# Shaping a nanobody against a Leptospira PilZ domain protein

The starting design was a nanobody, modelled against the strands and adjoining loops of a PilZ domain-containing protein from Leptospira.

The nanobody: QLQLVESGGGLVQAGGSLRLSCTASGSVDSAGWFRQGPGKEREFVAYIRLSKGSTYYADSVKGRFTISRDNAKNTLYLQMNSLKSEDTAVYYCAARTAGNPWRAVWGKGTRVTVSS

The target: MAPIQEKRKHVRVKPLENEPVEIHLMGTSLLDVLYASDISLGGVGIVAPNHFDEWDMNETVEILVALPGDLADFLAKGVIKQIGKKSKELGVYGVQFTAIGPKGKQDLQVYVNRMVRQGRVLN

Predicted complex (target, then binder):
Amino acid sequence: MAPIQEKRKHVRVKPLENEPVEIHLMGTSLLDVLYASDISLGGVGIVAPNHFDEWDMNETVEILVALPGDLADFLAKGVIKQIGKKSKELGVYGVQFTAIGPKGKQDLQVYVNRMVRQGRVLN
Amino acid sequence: QLQLVESGGGLVQAGGSLRLSCTASGSVDSAGWFRQGPGKEREFVAYIRLSKGSTYYADSVKGRFTISRDNAKNTLYLQMNSLKSEDTAVYYCAARTAGNPWRAVWGKGTRVTVSS
Repeated sequence: MAPIQEKRKHVRVKPLENEPVEIHLMGTSLLDVLYASDISLGGVGIVAPNHFDEWDMNETVEILVALPGDLADFLAKGVIKQIGKKSKELGVYGVQFTAIGPKGKQDLQVYVNRMVRQGRVLN
Repeated sequence: QLQLVESGGGLVQAGGSLRLSCTASGSVDSAGWFRQGPGKEREFVAYIRLSKGSTYYADSVKGRFTISRDNAKNTLYLQMNSLKSEDTAVYYCAARTAGNPWRAVWGKGTRVTVSS
């Protein structure tokens, strides 16, 4: 029996509560700051209040990802691939990255590796 | 209540330069310029994070526009060089304070028209 072929996924990590990853909105929406619920080389989950209704499924977005500590911020482009609820007050937007500059990708990989070493991997 | 006042817009010839100003009534943590051209959605132009001093630009303006600030005057600038007709837009300043990161404040805009 051949095993089911799994798609490779980027490792997803959860930021520490006292060292958030900030998401600064740049596209067609207001200049707001939101927070990542999780992040990988392939995308980011963005937490927003439930009355935040600026994004629809498959909408393209431009964001600044502000990594904590000594890592640089980077611009990224992406597409909304998931809209879900986190609580009565909060929702989550799943964004798949479509463009990250090489320096941004390097810094993001460093951050992800750091979080993996701290046991912050999501299953 | 943070207030932002833009100035410096006007009519300019293609290839020319113009400097926009945005004066804030209080401290800001980050700020940027956005623009809306005729029949278009508002788009990001330039952004500065004051705590880190880092700046970011839309691809369409890289190398031509420079965002900066004068802390003594609490003023944000956008220096626009090598202007093109496609730079014609209403330019908006937006900013937020460290104490209220959820709510950006927007100015009312200043019009820039780039002629032939």

Binder Tyr47 sat among target His24, Met26, Leu31 and Leu64, while binder Arg49, Lys52 and Tyr56 converged on target Asp73. Numbering is sequential along each chain and follows no antibody scheme.

All structures and outcomes here were predicted by a model and may not reflect real binding. Each candidate carried one binder substitution and was compared with the template, the best design so far.

## Arg103→Phe

Binder Arg103 only grazed target Asp32. The short version for Arg103→Phe: likely worse binding. Phenylalanine was equally peripheral, and binder Tyr56 stopped resting against target Asp73. Losing a positive charge near an acidic residue may have mattered. Arginine stayed.

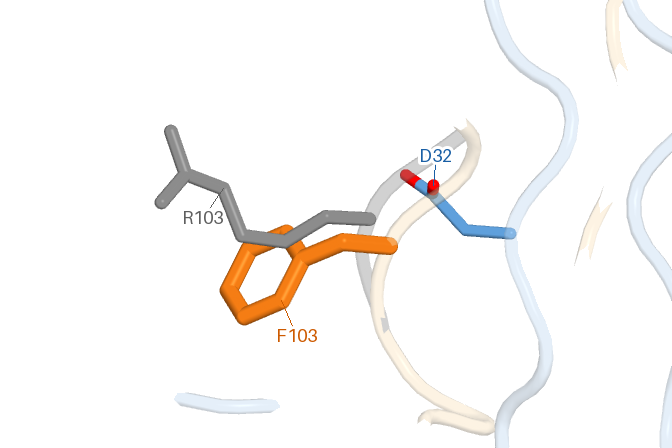
Arg103→Phe beside target Asp32, with the old side chain gray, the new one orange and the target's residues blue. In every panel, a dashed line is a polar contact in that particular model; only those that persist from model to model count as bonds in the text.

## Arg96→Lys

Binder Arg96 lay against target Val33. Lysine, when placed in the template, shifted predicted binding unfavorably. It kept both the contact and the charge, so neither explained the decline, and it was dropped.

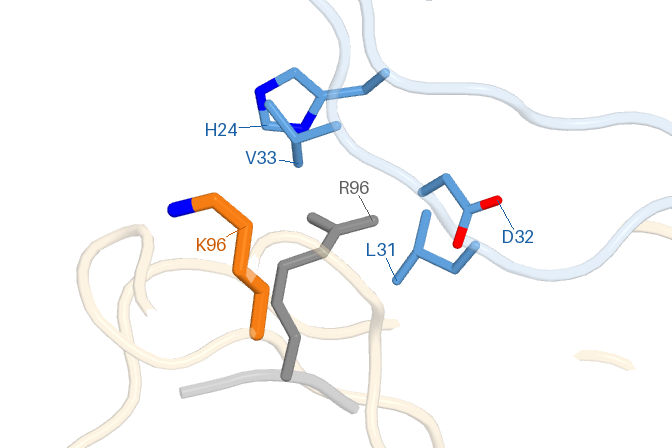
Arg96→Lys with target His24, Leu31, Asp32 and Val33.

## Ala95→Phe

Binder Ala95 brushed target Leu31. Modelled engagement of the target by the Ala95→Phe candidate persisted essentially unchanged. The ring hardly reached Leu31 either, and although binder Trp106 gained packing and a backbone hydrogen bond at target Ser29, the template kept alanine.

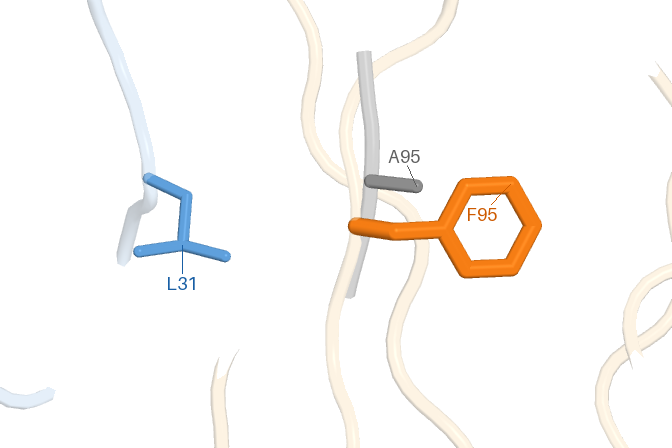
Ala95→Phe beside target Leu31.

## Ala94→Val

Binder Ala94 also had only marginal contact with target Leu31. Valine was predicted to render the binder less potent. No reliable pose emerged, leaving the reason open, and alanine remained.

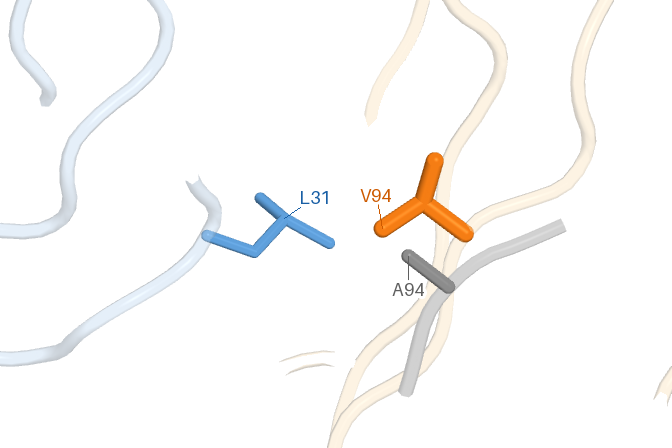
Ala94→Val beside target Leu31.

## Trp102→Arg

Binder Trp102 skimmed target Asp32 and Val33. The short version for Trp102→Arg: likely better binding. Arginine made the same faint contacts, so the gain may have come from longer-range attraction to the target's acidic residues. This candidate became the template.

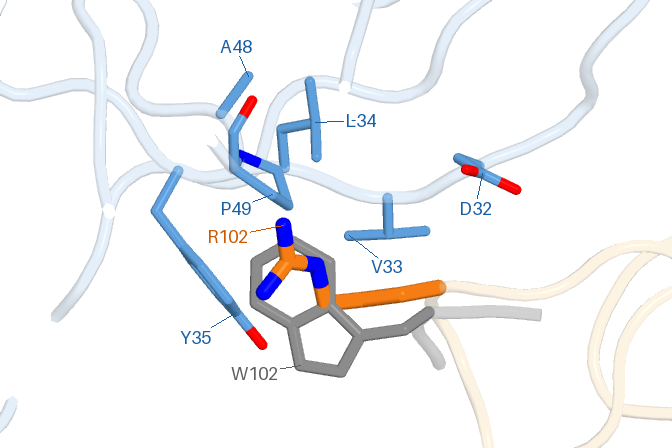
Trp102→Arg with target Asp32, Val33, Leu34 and Tyr35.

## Arg96→Ile

Binder Arg96 leaned on target Val33. Placing isoleucine there shifted computed binding favorably. It reached target Leu31 as well as Val33, plausibly suiting that hydrophobic pair better than a flexible, charged side chain.

Elsewhere, binder Lys52 and Tyr56 gained hydrogen bonds to the target backbone at Leu67 and Asp73, respectively. Binder Phe44 lost target Leu75, and binder Asp29 approached the like-charged target Glu22. Ile96 joined Arg102 in the template.

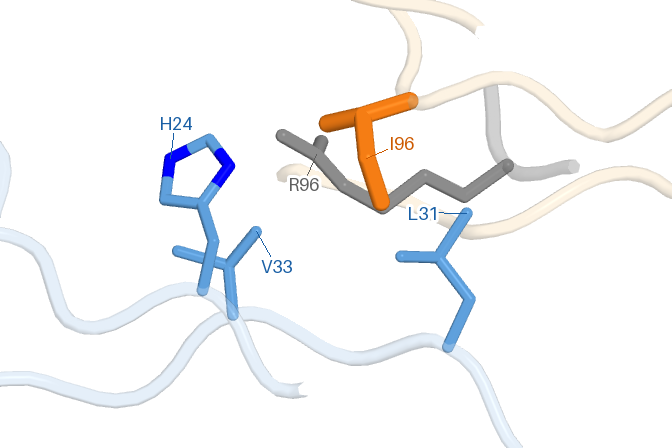
Arg96→Ile with target His24, Leu31 and Val33.

## Ala104→Gly

Binder Ala104 rested on target Leu31. With glycine, predicted engagement held about steady. That contact faded while binder Phe34 picked up target Met26, suggesting that the methyl group was dispensable or its loss was offset. The template retained alanine.

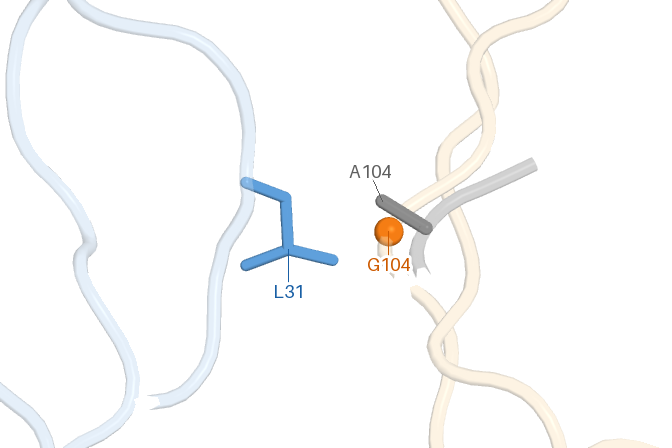
Ala104→Gly beside target Leu31.

## Arg102→Glu

In the current template, binder Arg102 formed a salt bridge with target Glu22 and lay against Val33. Glutamate was expected to make the binder less potent. It lost the bridge and only skirted target Asp32 and Val33, although binder Pro101 gained packing and a backbone hydrogen bond with Val33. Binder Lys52 also lost its bond to target Leu67. An acid probably suited this acidic neighborhood poorly, and arginine stayed.

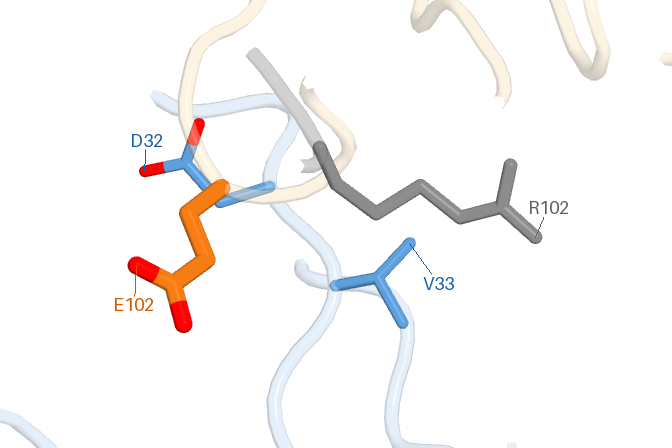
Arg102→Glu with target Asp32 and Val33, the old binder laid onto the new pose.

## Tyr47→Trp

Binder Tyr47 hydrogen-bonded to target His24 and nestled against Met26, Leu31 and Leu64. The short version for Tyr47→Trp: likely far worse binding. Tryptophan kept Met26 and Leu31 but lost Leu64 and the hydrogen bond, while binder Ile96 now met target His24. The larger ring apparently could not reproduce tyrosine's fit and was discarded.

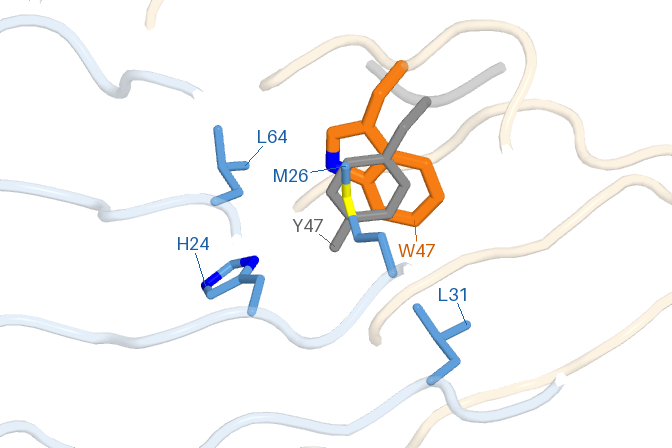
Tyr47→Trp with target His24, Met26, Leu31 and Leu64.

## Arg49→Leu

Binder Arg49 lay along target His24, Leu64 and Asp73, forming a salt bridge with the last. Leucine, placed in the template, moved predicted binding unfavorably. It still touched Leu64 and Asp73, but His24 and the bridge were gone, and binder Arg102 left target Val33. Hydrophobic contact alone seemed insufficient, so Arg49 remained.

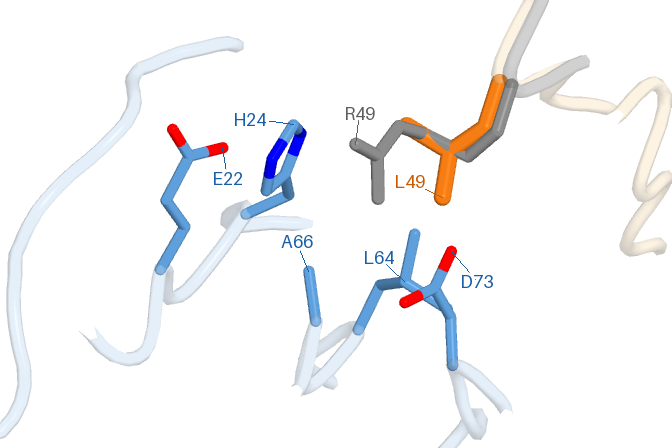
Arg49→Leu with target Glu22, His24, Leu64, Ala66 and Asp73.

## Ile96→Leu

Binder Ile96 spanned target Leu31 and Val33. Modelled engagement by the Ile96→Leu candidate waned. Leucine held only Leu31, and binder Trp106 lost target Leu30. Because these side chains are isomers, the position of the branch probably mattered. Isoleucine stayed.

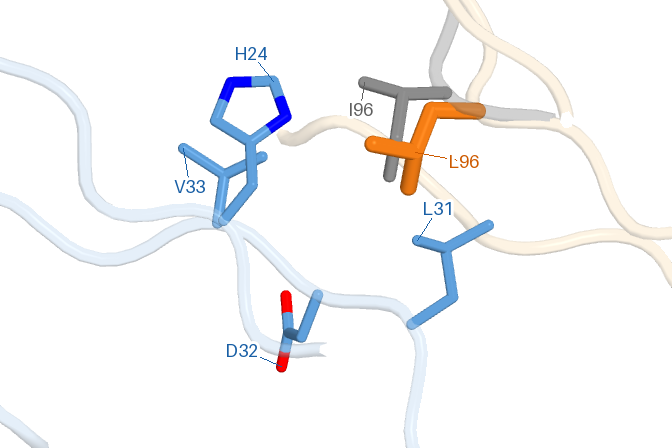
Ile96→Leu with target His24, Leu31, Asp32 and Val33.

## Tyr47→Ser

Binder Tyr47 combined a hydrogen bond to target His24 with contacts to Met26, Leu31 and Leu64. Serine was predicted to leave the binder far less potent. The pose was too uncertain to interpret, though so small a residue presumably could not fill the ring's space. Tyrosine was retained.

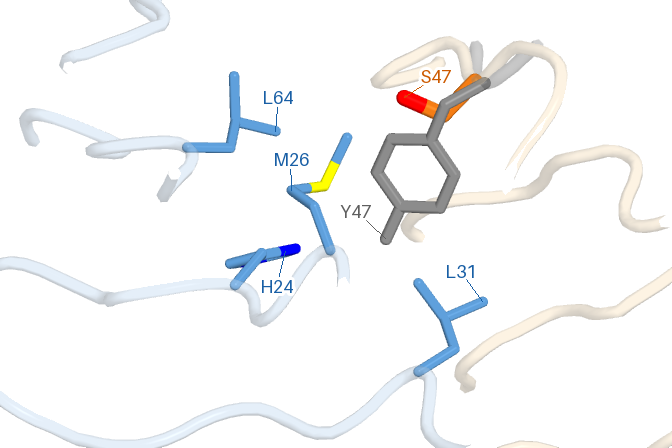
Tyr47→Ser with target His24, Met26, Leu31 and Leu64.

## Ala95→Arg

Binder Ala95 sat at the fringe of target Leu31. The short version for Ala95→Arg: likely worse binding. Arginine found no consistent partner on the target and was dropped. Since phenylalanine had been tolerated, charge seemed a likelier cause than bulk alone.

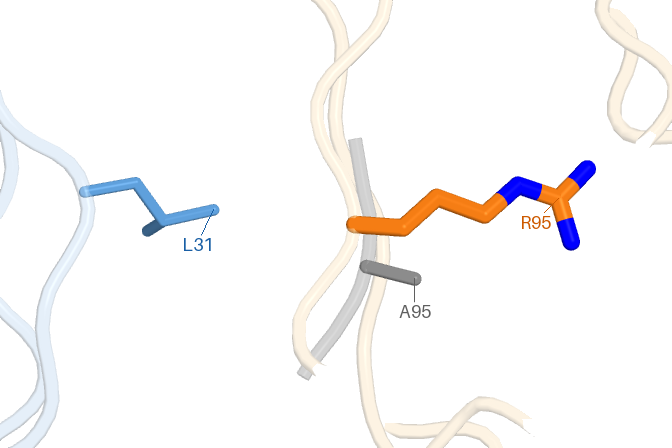
Ala95→Arg beside target Leu31.

## Ile96→Gly

Binder Ile96 covered target Leu31 and Val33. Putting glycine in the template shifted computed binding sharply for the worse. Glycine made no lasting target contact, and binder Arg102 slipped off Val33, although binder Glu41 reached target Thr28. Removing the side chain probably left the hydrophobic patch poorly covered. Isoleucine remained.

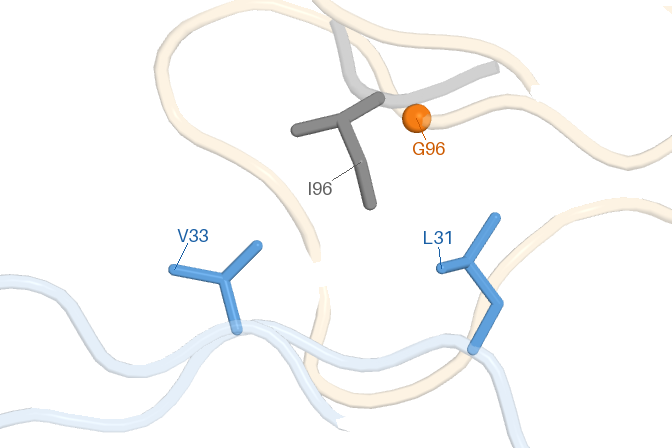
Ile96→Gly with target Leu31 and Val33.

## Lys52→Asp

Binder Lys52 hydrogen-bonded to the target backbone at Leu67 and Leu71 and met Asp73 through packing and a salt bridge. Predicted engagement by the Lys52→Asp candidate waned greatly. There was no dependable pose, but a short carboxylate could not donate those bonds and might have repelled Asp73. Lysine stayed.

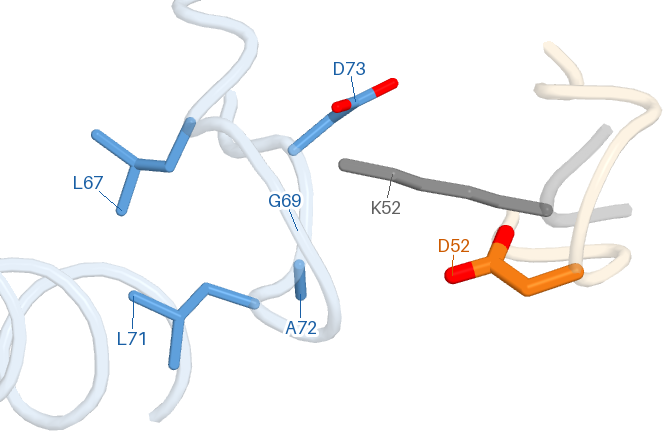
Lys52→Asp with target Leu67, Gly69, Leu71, Ala72 and Asp73.

## Ser30→Tyr

Binder Ser30 scarcely reached target His24. Tyrosine was expected to render the binder more potent. It settled against target His24, Leu64 and Asp73 and hydrogen-bonded to Asp73, taking over the first two contacts from binder Arg49. Binder Phe34 and Phe44 gained target Met26 and Leu75, respectively. A ring with a polar tip seemed well suited to this mixed surface, and Tyr30 entered the template.

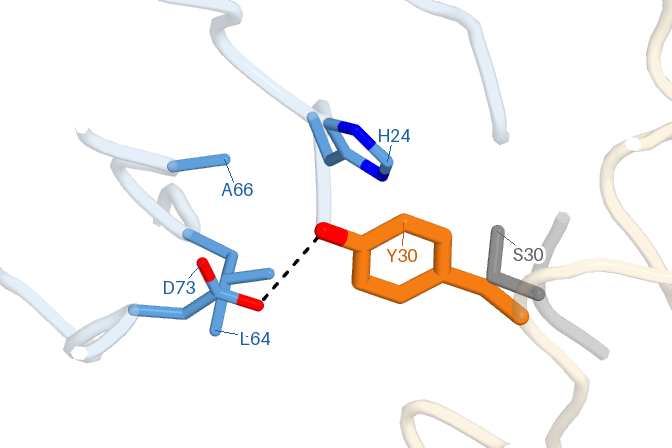
Ser30→Tyr with target His24, Leu64, Ala66 and Asp73.

## Ile96→Val

Binder Ile96 still bridged target Leu31 and Val33. The short version for Ile96→Val: likely no real change in binding. Valine kept both contacts, and binder Trp106 gained target Leu30. Like isoleucine, valine branches at the beta carbon, which probably preserved the fit. The template kept isoleucine.

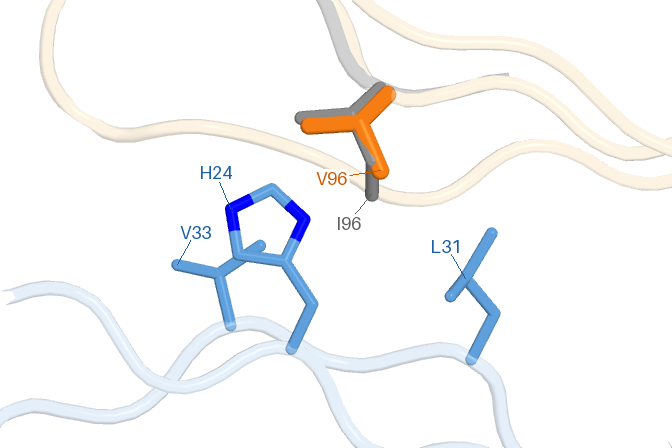
Ile96→Val with target His24, Leu31 and Val33.

## Ser30→Tyr, Arg96→Ile and Trp102→Arg together

The best design carried these three substitutions and was predicted to bind far better than the start, with a confidently modelled interface.

Its sequence: QLQLVESGGGLVQAGGSLRLSCTASGSVDYAGWFRQGPGKEREFVAYIRLSKGSTYYADSVKGRFTISRDNAKNTLYLQMNSLKSEDTAVYYCAAITAGNPRRAVWGKGTRVTVSS

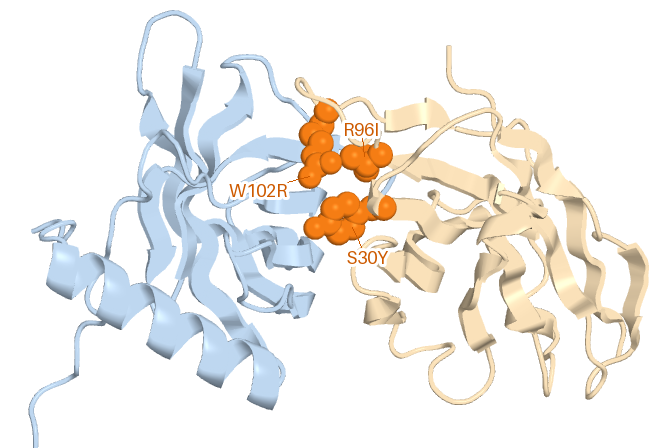
The whole final complex, with the target pale blue, the binder pale orange and the side chains that differ from the start as orange spheres.

What did this target want? The predictions favored tyrosine at binder positions 47 and 30, with rings against the surface around target Leu64 and hydrogen bonds to His24 and Asp73, respectively. At binder position 96 they favored a beta-branched hydrophobic residue, isoleucine or valine, across target Leu31 and Val33.

They also favored positive side chains around those contacts. In the final model, binder Arg49 paired with target Asp73, binder Arg102 paired with target Glu22, and binder Lys52 bonded to the target backbone at Leu71. Binder Phe34, Phe44, Tyr56 and Trp106 added aromatic packing, though they were never varied.

The largest predicted losses came from tryptophan or serine at binder position 47, glycine at 96 and aspartate at 52. The predictions also disfavored leucine at 49, valine at 94, arginine at 95, leucine or a positive charge at 96, glutamate at 102 and phenylalanine at 103.